# Substitutions in a minibinder against the bacterial response regulator PleD

Target sequence: MSGRKILIIDDEEKFCRAIKKALELKTDFQVLTATEGLEGVRLAKTQKPDVVLLDVMMPGMFGTDVAEKLSDDPATSSIPIIFVTAIIKQEEVEAKNYIAGGHSFIAKPVIIDDVIKKINEVL

Starting binder sequence: MSEEEFEREIKRLWAAEAAMYLRLVAALEEGSSKADEFFAELMELTRKARRVRERLEEVRERERQ

A model of the two together, with the target as the first chain:
């Protein structure tokens, strides 16, 4: 396998496109995107990504619901999930280790090298 | 519980989830040990919201038939 498969689940299409492009330019990752939670769940089952980047606040479905659906299904329960948040902007974002409930969190706006580092840490 | 009551509960739970998420984010920014507690509470609210949505869908499905 020449590259790892990353699934991004985030309702902001512009964000998905930007991260996909940046990751594919700097790595050999194959990046898939979904802008809806249920679409993301289906892609995780059919495409079996190595890592899921998951936005918490999505219209109609919280990312935590997506995470629970993935964890409840044996086909996807082993896939590491990194949460993405949009709210950490009150101070300058540094490469901090944001961890809760055993999950890593990445703050928007993202620094692509930090994203790559966190993906490699959960593989 | 009526369809309208389920819809109201779903809106309430969405607001509660959003509020807890903001607390979680603040705790993460501060490096607070409460981040784990807030995440666990967010997951519990998520489970409750899922159960309410499932009940509402059962009601709507019966009414379509």
């Amino acid at each position: 396998m020449s590259g790892r498969k990353i699934l991004i689940i985030d309702d902001e299409e512009k964000f998905c496109r930007a991260i996909k492009k940046a990751l594919e330019l700097k790595t050999d990752f194959q990046v898939l995107t979904a802008t809806e939670g249920l679409e993301g769940v289906r892609l995780a089952k059919t495409q079996k990504p190595d890592v899921v980047l998951l936005d918490v606040m999505m219209p109609g479905m919280f990312g935590t619901d997506v995470a629970e659906k993935l964890s409840d299904d044996p086909a996807t329960s082993s896939i590491p999930i990194i949460f993405v948040t949009a709210i950490i902007k009150q101070e300058e974002v540094e490469a901090k280790n944001y961890i809760a409930g055993g999950h890593s969190f990445i703050a928007k706006p993202v620094i692509i090298d930090d994203v790559i580092k966190k993906i490699n840490e959960v593989l | 519980m009526s369809e309208e009551e389920f819809e109201r509960e779903i809106k309430r739970l969405w607001a509660a989830e959003a509020a807890m998420y903001l607390r979680l984010v603040a705790a993460l920014e501060e490096g607070s040990s409460k981040a784990d507690e807030f995440f666990a509470e967010l997951m519990e609210l998520t489970r409750k919201a899922r159960r309410v949505r499932e009940r509402l869908e059962e009601v709507r499905e019966r009414e379509r038939q």

All structures and binding outcomes described here are computed predictions, with no experimental affinity measurements behind them.

## 1. p.Arg53Tyr

With p.Arg53Tyr in place, the binder is predicted to underperform the incumbent, here the starting design. Arg53, in the binder's second helix, forms a salt bridge with target Asp65, whereas the tyrosine candidate has no reliable binding pose. Tyrosine lacks a positive charge, so the lost ion pair is a likely cause.

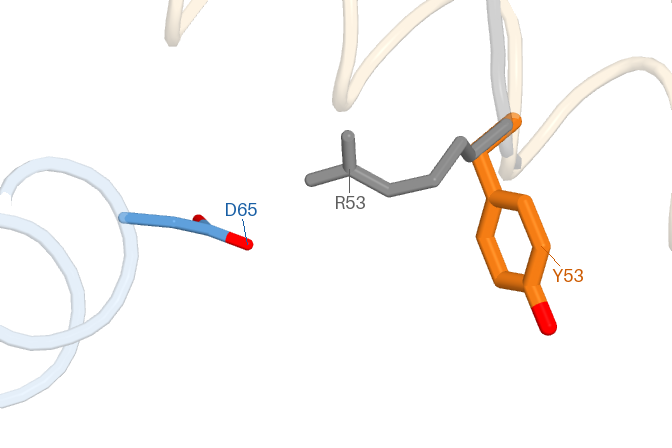
The p.Arg53Tyr substitution beside Asp65, with the old side chain in gray, the new one in orange and target residues in blue. The close-ups each come from a single predicted structure, whose polar contacts are dashed; some don't hold up in repeat predictions, and the text doesn't count them.

## 2. p.Ala18Val/p.Val25Ala

In a word, the prediction for p.Ala18Val/p.Val25Ala is better. Both positions lie in the binder's first helix. Ala18 only grazes target Met57 and Phe62, while the larger valine packs against Phe62. Val25 rests on target Ile87, and the smaller alanine meets both Ile87 and Ile88. Binder Leu28 also gains contact with Ile88, and binder Leu42 with Phe62. This redistribution of bulk may seat the helix more closely, although neither substitution can be credited alone. Both carry forward in the new incumbent.

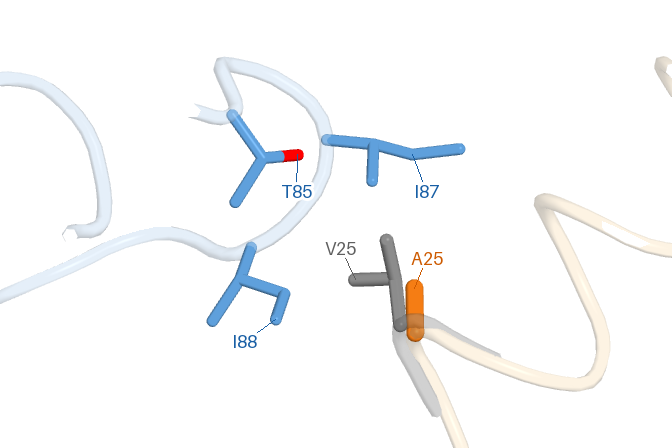
The p.Val25Ala substitution with target Thr85, Ile87 and Ile88.

## 3. p.Ala35Ser/p.Arg53Leu

The p.Ala35Ser/p.Arg53Leu candidate is predicted to be a far worse binder of PleD than the incumbent. In the second helix, Ala35 lightly brushes target Ile99 and Ala100, and Arg53 pairs with target Asp65. The candidate cannot be placed with confidence. Leucine, like tyrosine, removes the charge at position 53, but a serine hydroxyl beside nonpolar residues may add its own cost.

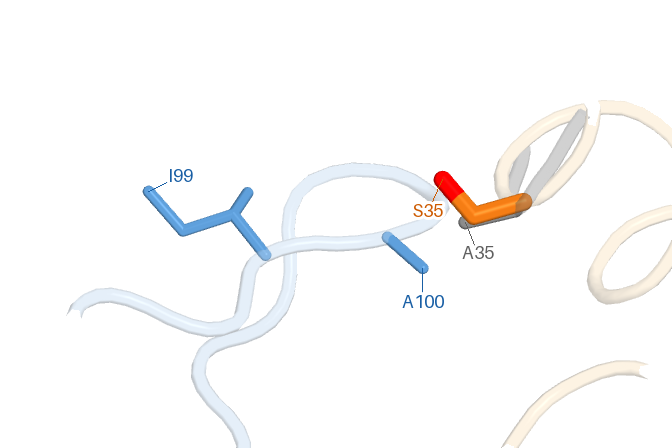
The p.Ala35Ser substitution with target Ile99 and Ala100.

## 4. p.Tyr21Asn/p.Ala25Trp

Against the target, p.Tyr21Asn/p.Ala25Trp is expected to perform far worse than the incumbent. Tyr21, in the first helix, packs against target Val56, Met57, Phe62, Thr85 and Ile87 and hydrogen-bonds to Thr85. Asparagine is probably too short and polar to fill that site, while tryptophan may crowd target Ile87 and Ile88 where Ala25 fits. No dependable pose emerges, and either change could be responsible.

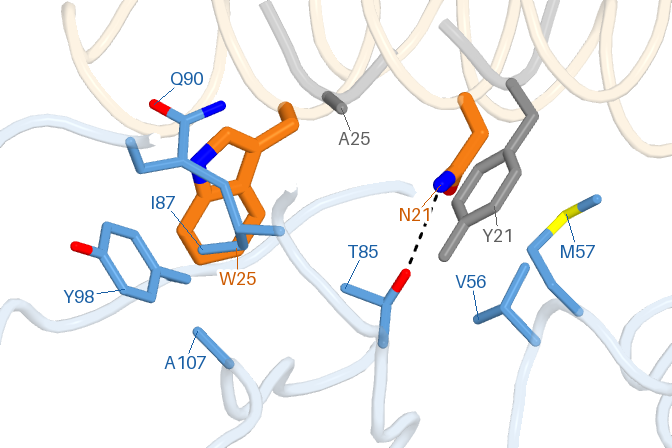
The p.Tyr21Asn/p.Ala25Trp substitutions amid target residues including Val56, Met57, Thr85 and Ile87.

## 5. p.Leu24Met/p.Phe39Ile

With p.Leu24Met/p.Phe39Ile in place, predicted binding falls far below that of the incumbent. Leu24 in the first helix and Phe39 in the second both pack on target Phe105, and Phe39 also contacts target Phe83, Ala100, Gly101 and His103. Although both replacements are hydrophobic, the candidate has no trustworthy pose. Shape may therefore matter, since isoleucine lacks the broad face of a ring and methionine is more flexible than leucine.

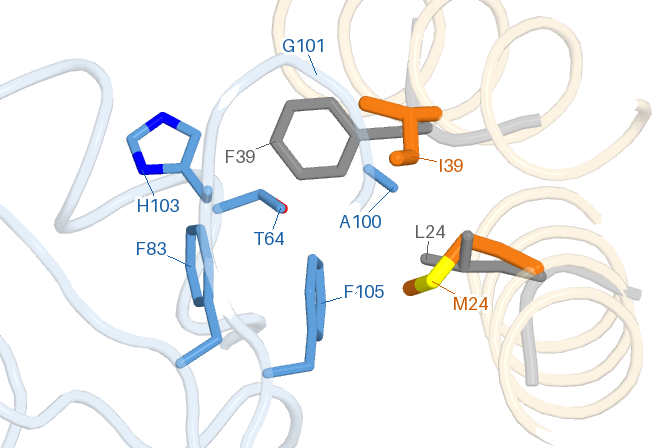
The p.Leu24Met/p.Phe39Ile variant laid onto the earlier design's pose, near target Phe83, Ala100, Gly101, His103 and Phe105.

## 6. p.Glu17Trp/p.Arg47Met

The computed verdict on p.Glu17Trp/p.Arg47Met is far worse. Glu17, in the first helix, lies against target Phe62, while Arg47, in the second, both packs on target Glu68 and forms a salt bridge with it. The candidate's placement is uncertain. Methionine offers a long side chain without the charge, and tryptophan may be too bulky beside Phe62, but the two effects cannot be separated.

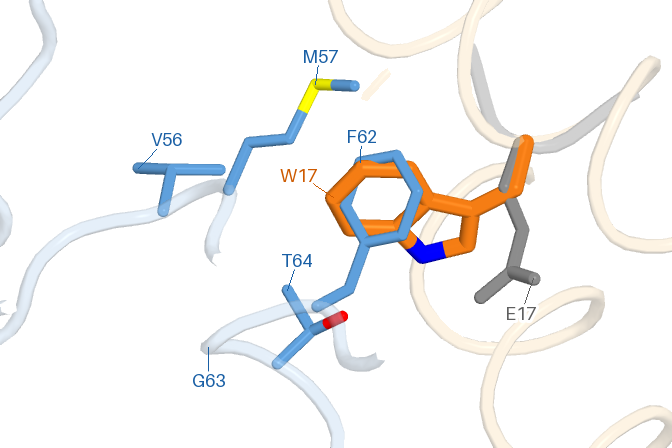
The p.Glu17Trp substitution laid onto the earlier design's pose, near target Met57, Phe62 and Thr64.

## 7. p.Asp36Gly

As a ligand for PleD, the p.Asp36Gly candidate is predicted to be far worse than the incumbent. Asp36, in the second helix, hydrogen-bonds to the backbone of target Gly101. Glycine has no side chain to make this bond, and the candidate lacks a credible pose. The bond probably helps fix the binder against this target loop, though glycine may also loosen the helix.

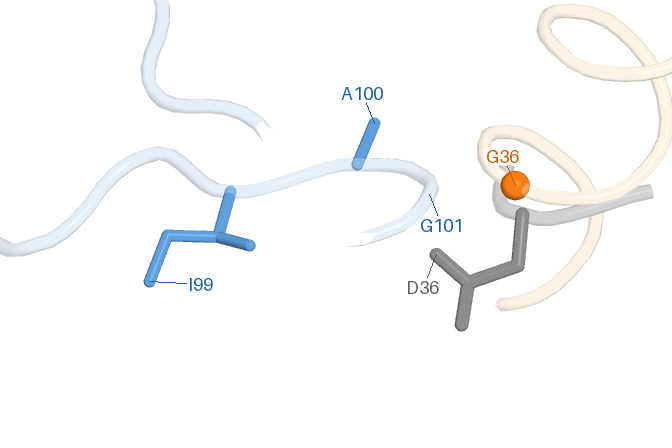
The p.Asp36Gly substitution with target Ile99, Ala100 and Gly101.

## 8. p.Tyr21Arg/p.Arg47Asn

Against the target, p.Tyr21Arg/p.Arg47Asn performs far worse than the incumbent in the predictions, and no binding mode is well defined. Arginine would put a charge into the largely nonpolar site that binder Tyr21 occupies among target Val56, Met57, Phe62 and Ile87. Asparagine, short and neutral, cannot reproduce the salt bridge from binder Arg47 to target Glu68. Either mismatch might suffice.

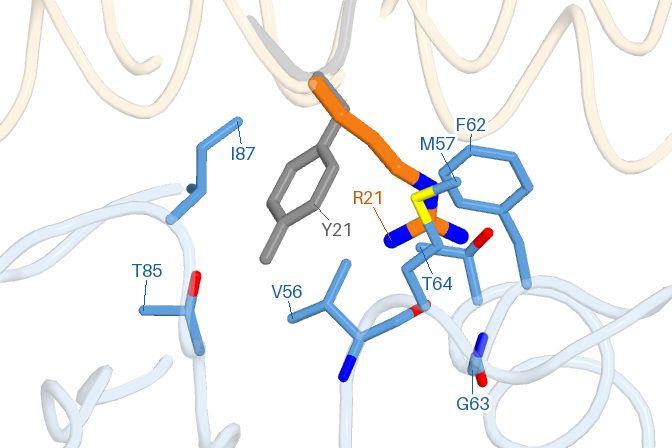
The p.Tyr21Arg substitution laid onto the earlier design's pose, near target Val56, Met57, Phe62, Thr85 and Ile87.

## 9. p.Ala25Gly/p.Arg50Leu

With p.Ala25Gly/p.Arg50Leu in place, the binder is expected to underperform the incumbent. Without the alanine methyl group, binder position 25 retains only glancing contact with target Ile87 and Ile88. In the second helix, Arg50 forms salt bridges with target Glu68 and Asp72, whereas leucine merely packs on Glu68. Leucine does remove a like charge near target Lys69, but any relief appears smaller than the combined losses.

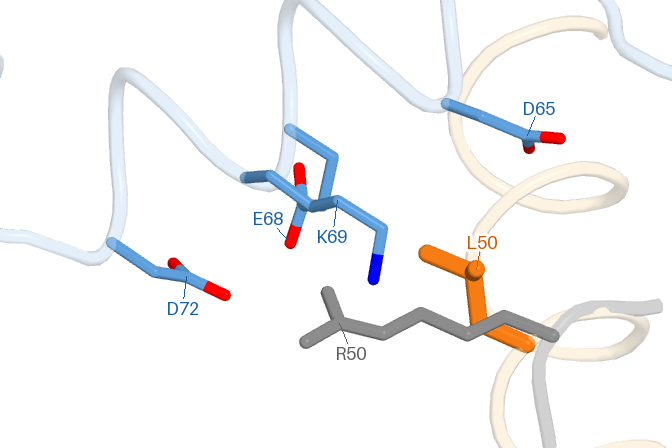
The p.Arg50Leu substitution with target Asp65, Glu68, Lys69 and Asp72.

## 10. p.Asp36Phe/p.Arg53Phe

Put briefly, the prediction for p.Asp36Phe/p.Arg53Phe is far worse. Phenylalanine can replace neither the hydrogen bond from binder Asp36 to the backbone of target Gly101 nor the salt bridge from binder Arg53 to target Asp65. The candidate finds no convincing pose. This agrees with the single substitutions at each position and suggests that hydrophobic bulk does not compensate for these polar interactions.

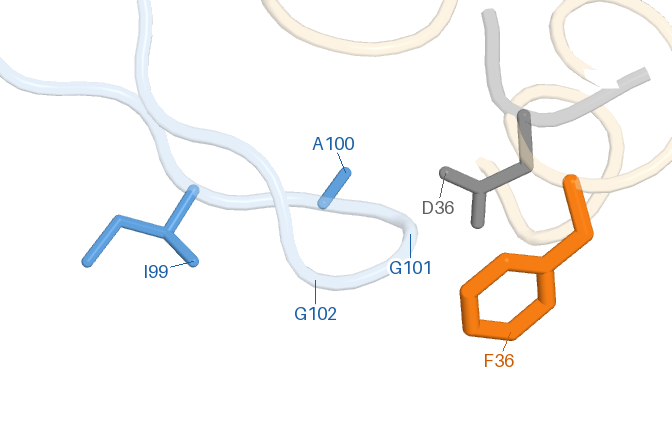
The p.Asp36Phe substitution beside the target segment from Ile99 to Gly102.

## 11. p.Arg23Lys

The p.Arg23Lys candidate is predicted to be about as good a binder of PleD as the incumbent. Position 23 lies in the first helix, and neither side chain makes persistent contact with the target. The exchange also preserves the positive charge, so little effect is chemically reasonable. The incumbent keeps its arginine.

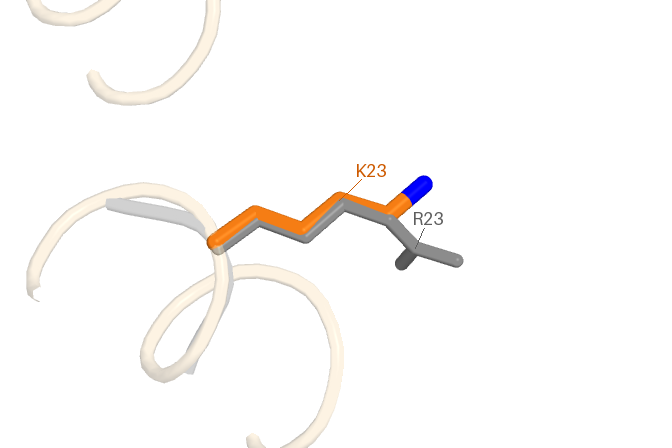
The p.Arg23Lys substitution, with no target residue close enough to be drawn.

## 12. p.Met20Thr/p.Leu22Glu

Against the target, p.Met20Thr/p.Leu22Glu is predicted to perform better than the incumbent. In the first helix, neither methionine nor threonine at position 20 steadily touches the target. Leu22 packs on target Ile87, which the glutamate only skims, and binder Arg50 gains packing against target Glu68. These contacts do not readily explain the improvement, nor show which substitution produces it. Both are retained in the new incumbent.

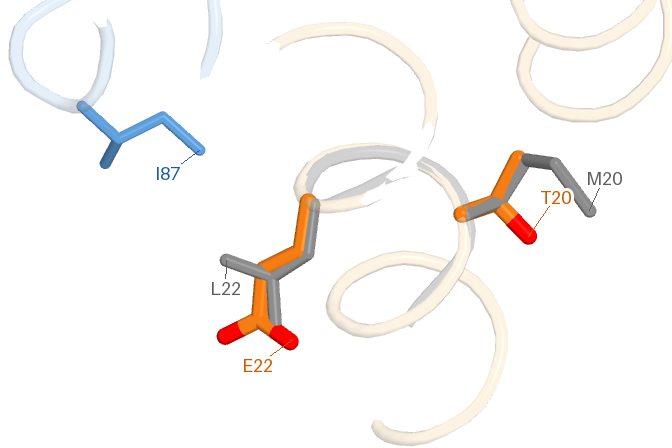
The p.Met20Thr/p.Leu22Glu substitutions with target Ile87.

## 13. p.Glu22Asp

With p.Glu22Asp in place, the binder is computed to underperform the incumbent. Both acidic side chains make only marginal contact with target Ile87, while binder Arg50 loses its packing on target Glu68. The local contacts offer little explanation. Aspartate is less favorable in helices than glutamate, so the cost may lie within the binder's first helix.

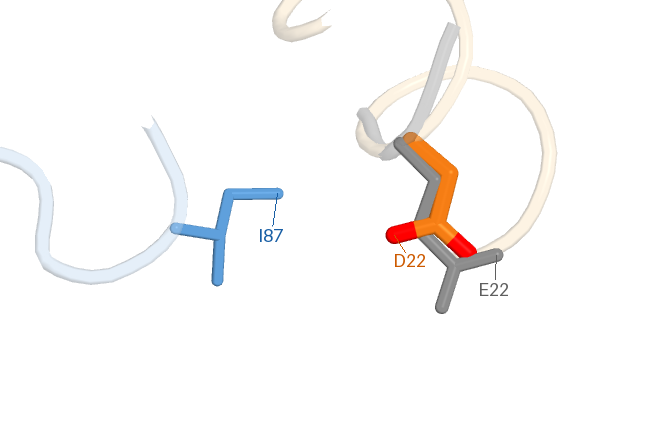
The p.Glu22Asp substitution with target Ile87.

## 14. p.Glu17Ala

In a word, the expected outcome of p.Glu17Ala is worse. Alanine still packs on target Phe62, as glutamate does, but contacts shift along the binder's second helix. Thr46 trades packing on target Thr64 for Phe62. Arg50 trades packing on target Glu68 for Asp65 and loses its salt bridge with Asp72. A longer side chain at position 17 may help hold the binder in its original orientation.

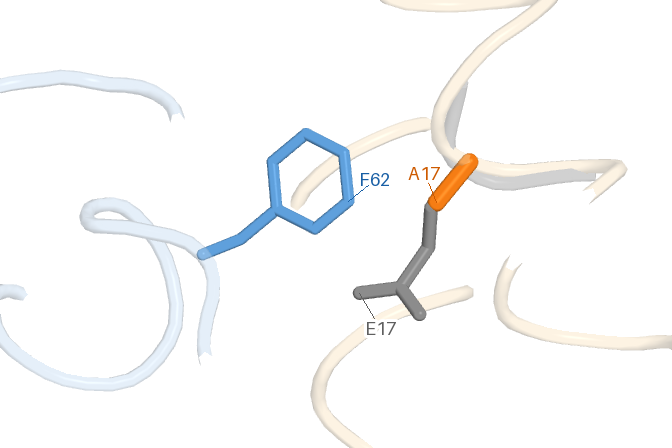
The p.Glu17Ala substitution with target Phe62.

## 15. p.Glu17Val/p.Arg47Met

For this target, the p.Glu17Val/p.Arg47Met candidate is modelled as a far worse binder than the incumbent, and its pose is unresolved. Valine puts a short, branched side chain where binder Glu17 meets target Phe62, and methionine removes the salt bridge from binder Arg47 to target Glu68. Every candidate lacking Arg47 so far fares very poorly, which implicates that bridge, although each also carries another substitution.

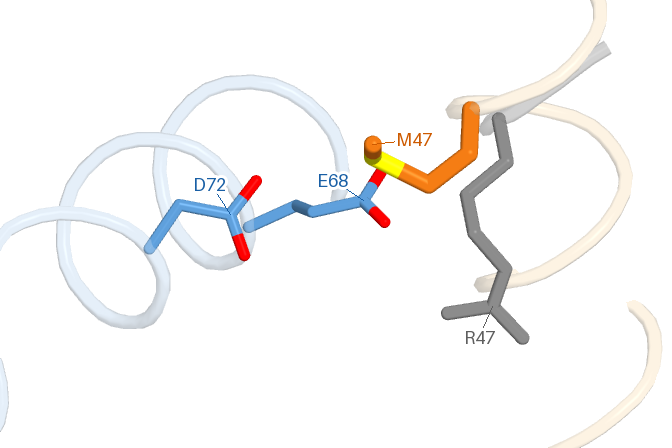
The p.Arg47Met substitution laid onto the earlier design's pose, with target Glu68 and Asp72.

## 16. p.Leu24Tyr/p.Leu28Trp

Against the target, p.Leu24Tyr/p.Leu28Trp is expected to do far worse than the incumbent. Along the first helix, Leu24 packs on target Phe105, and Leu28 sits among target Ile88, Tyr98, Ile99 and Phe105. With aromatic residues at both positions, no pose is predicted with confidence. The leucines may already fill the available space, so that one or both rings would obstruct the fit.

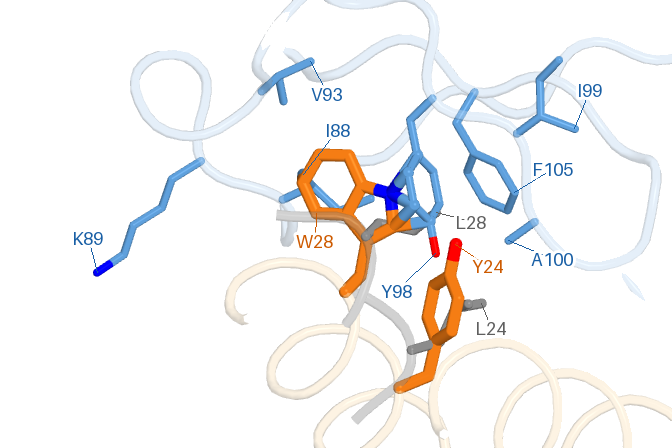
The p.Leu24Tyr/p.Leu28Trp substitutions amid target residues including Ile88, Tyr98, Ile99 and Phe105.

## 17. p.Glu17Gln

With p.Glu17Gln in place, the binder is predicted to outperform the incumbent. Glutamine keeps the packing on target Phe62. Elsewhere, binder Arg50 loses a salt bridge with target Asp65 and its packing on Glu68, so added contacts do not account for the gain. Plausibly, glutamine preserves the reach that alanine lacks while removing a negative charge from beside a nonpolar ring. This candidate becomes the incumbent.

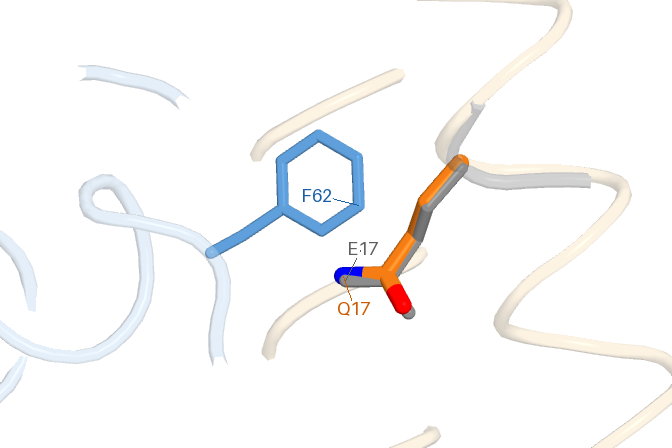
The p.Glu17Gln substitution with target Phe62.

## 18. p.Val18Leu/p.Leu28Ile

Summed up, the prediction for p.Val18Leu/p.Leu28Ile is worse. At binder position 18, leucine packs on target Met57 where valine packs on Phe62. At position 28, isoleucine keeps target Ile88, Tyr98 and Phe105 but exchanges Ile99 for Ala100. Both sites stay hydrophobic, which suggests that side-chain length and branching matter at one or both.

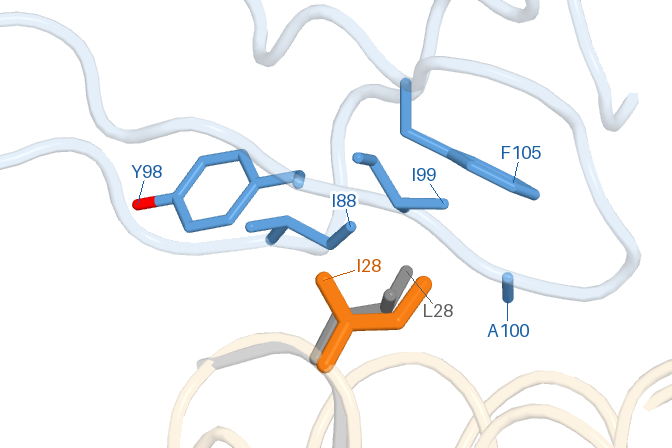
The p.Leu28Ile substitution with target Ile88, Tyr98, Ile99, Ala100 and Phe105.

## 19. p.Tyr21Trp

The p.Tyr21Trp candidate is predicted to be a far worse binder of PleD than the incumbent. Tryptophan retains all the packing partners of binder Tyr21 and also reaches target Ile88 and Phe105. However, the hydrogen bond to target Thr85 disappears, and binder Trp14 loses contact with target Met57. Wider contact therefore need not mean a better fit: the site appears to suit both the size and the hydroxyl of tyrosine.

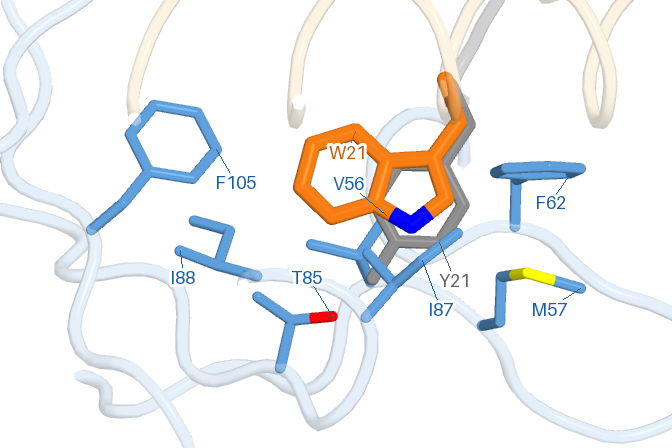
The p.Tyr21Trp substitution with target Val56, Met57, Phe62, Thr85, Ile87, Ile88 and Phe105.

## The resulting design and what PleD favors

The best design overall is candidate 17, which carries p.Glu17Gln/p.Ala18Val/p.Met20Thr/p.Leu22Glu/p.Val25Ala. It is predicted to bind far better than the starting design, with a confidently modelled interface.

Final binder sequence: MSEEEFEREIKRLWAAQVATYERLAAALEEGSSKADEFFAELMELTRKARRVRERLEEVRERERQ

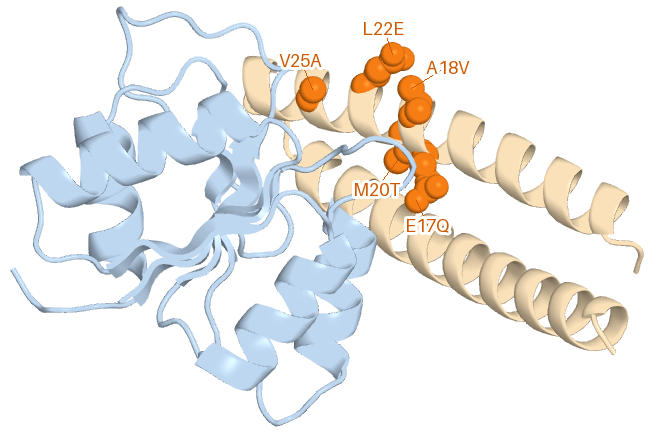
The whole final complex, with the target in pale blue, the binder in pale orange and side chains that differ from the start as orange spheres.

On the binder's first helix, the predictions favor closely fitted, mostly nonpolar packing. Tyr21 fills the site around target Val56, Met57 and Phe62 and hydrogen-bonds to Thr85. Target Phe62 is also covered by binder Trp14, which is never varied, by Val18, and by position 17, where a long, neutral glutamine does best. Small Ala25 suits target Ile87, while Leu24 and Leu28 meet target Phe105. Away from the main contacts, position 22 prefers glutamate to aspartate, and position 23 accepts lysine or arginine.

On the second helix, the predictions favor the ring of Phe39 against target Phe83 and Phe105, a hydrogen bond from Asp36 to the backbone of target Gly101, and arginines at positions 47, 50 and 53 facing target Asp65, Glu68 and Asp72. The evidence is most direct for positions 17, 21, 22, 36 and 53, since the other interface preferences rest on paired substitutions.

The predictions disfavor neutralizing those arginines, replacing Tyr21 or Asp36, shortening position 17 to alanine, and introducing large rings at positions 24, 25 or 28, where smaller side chains already appear to fit.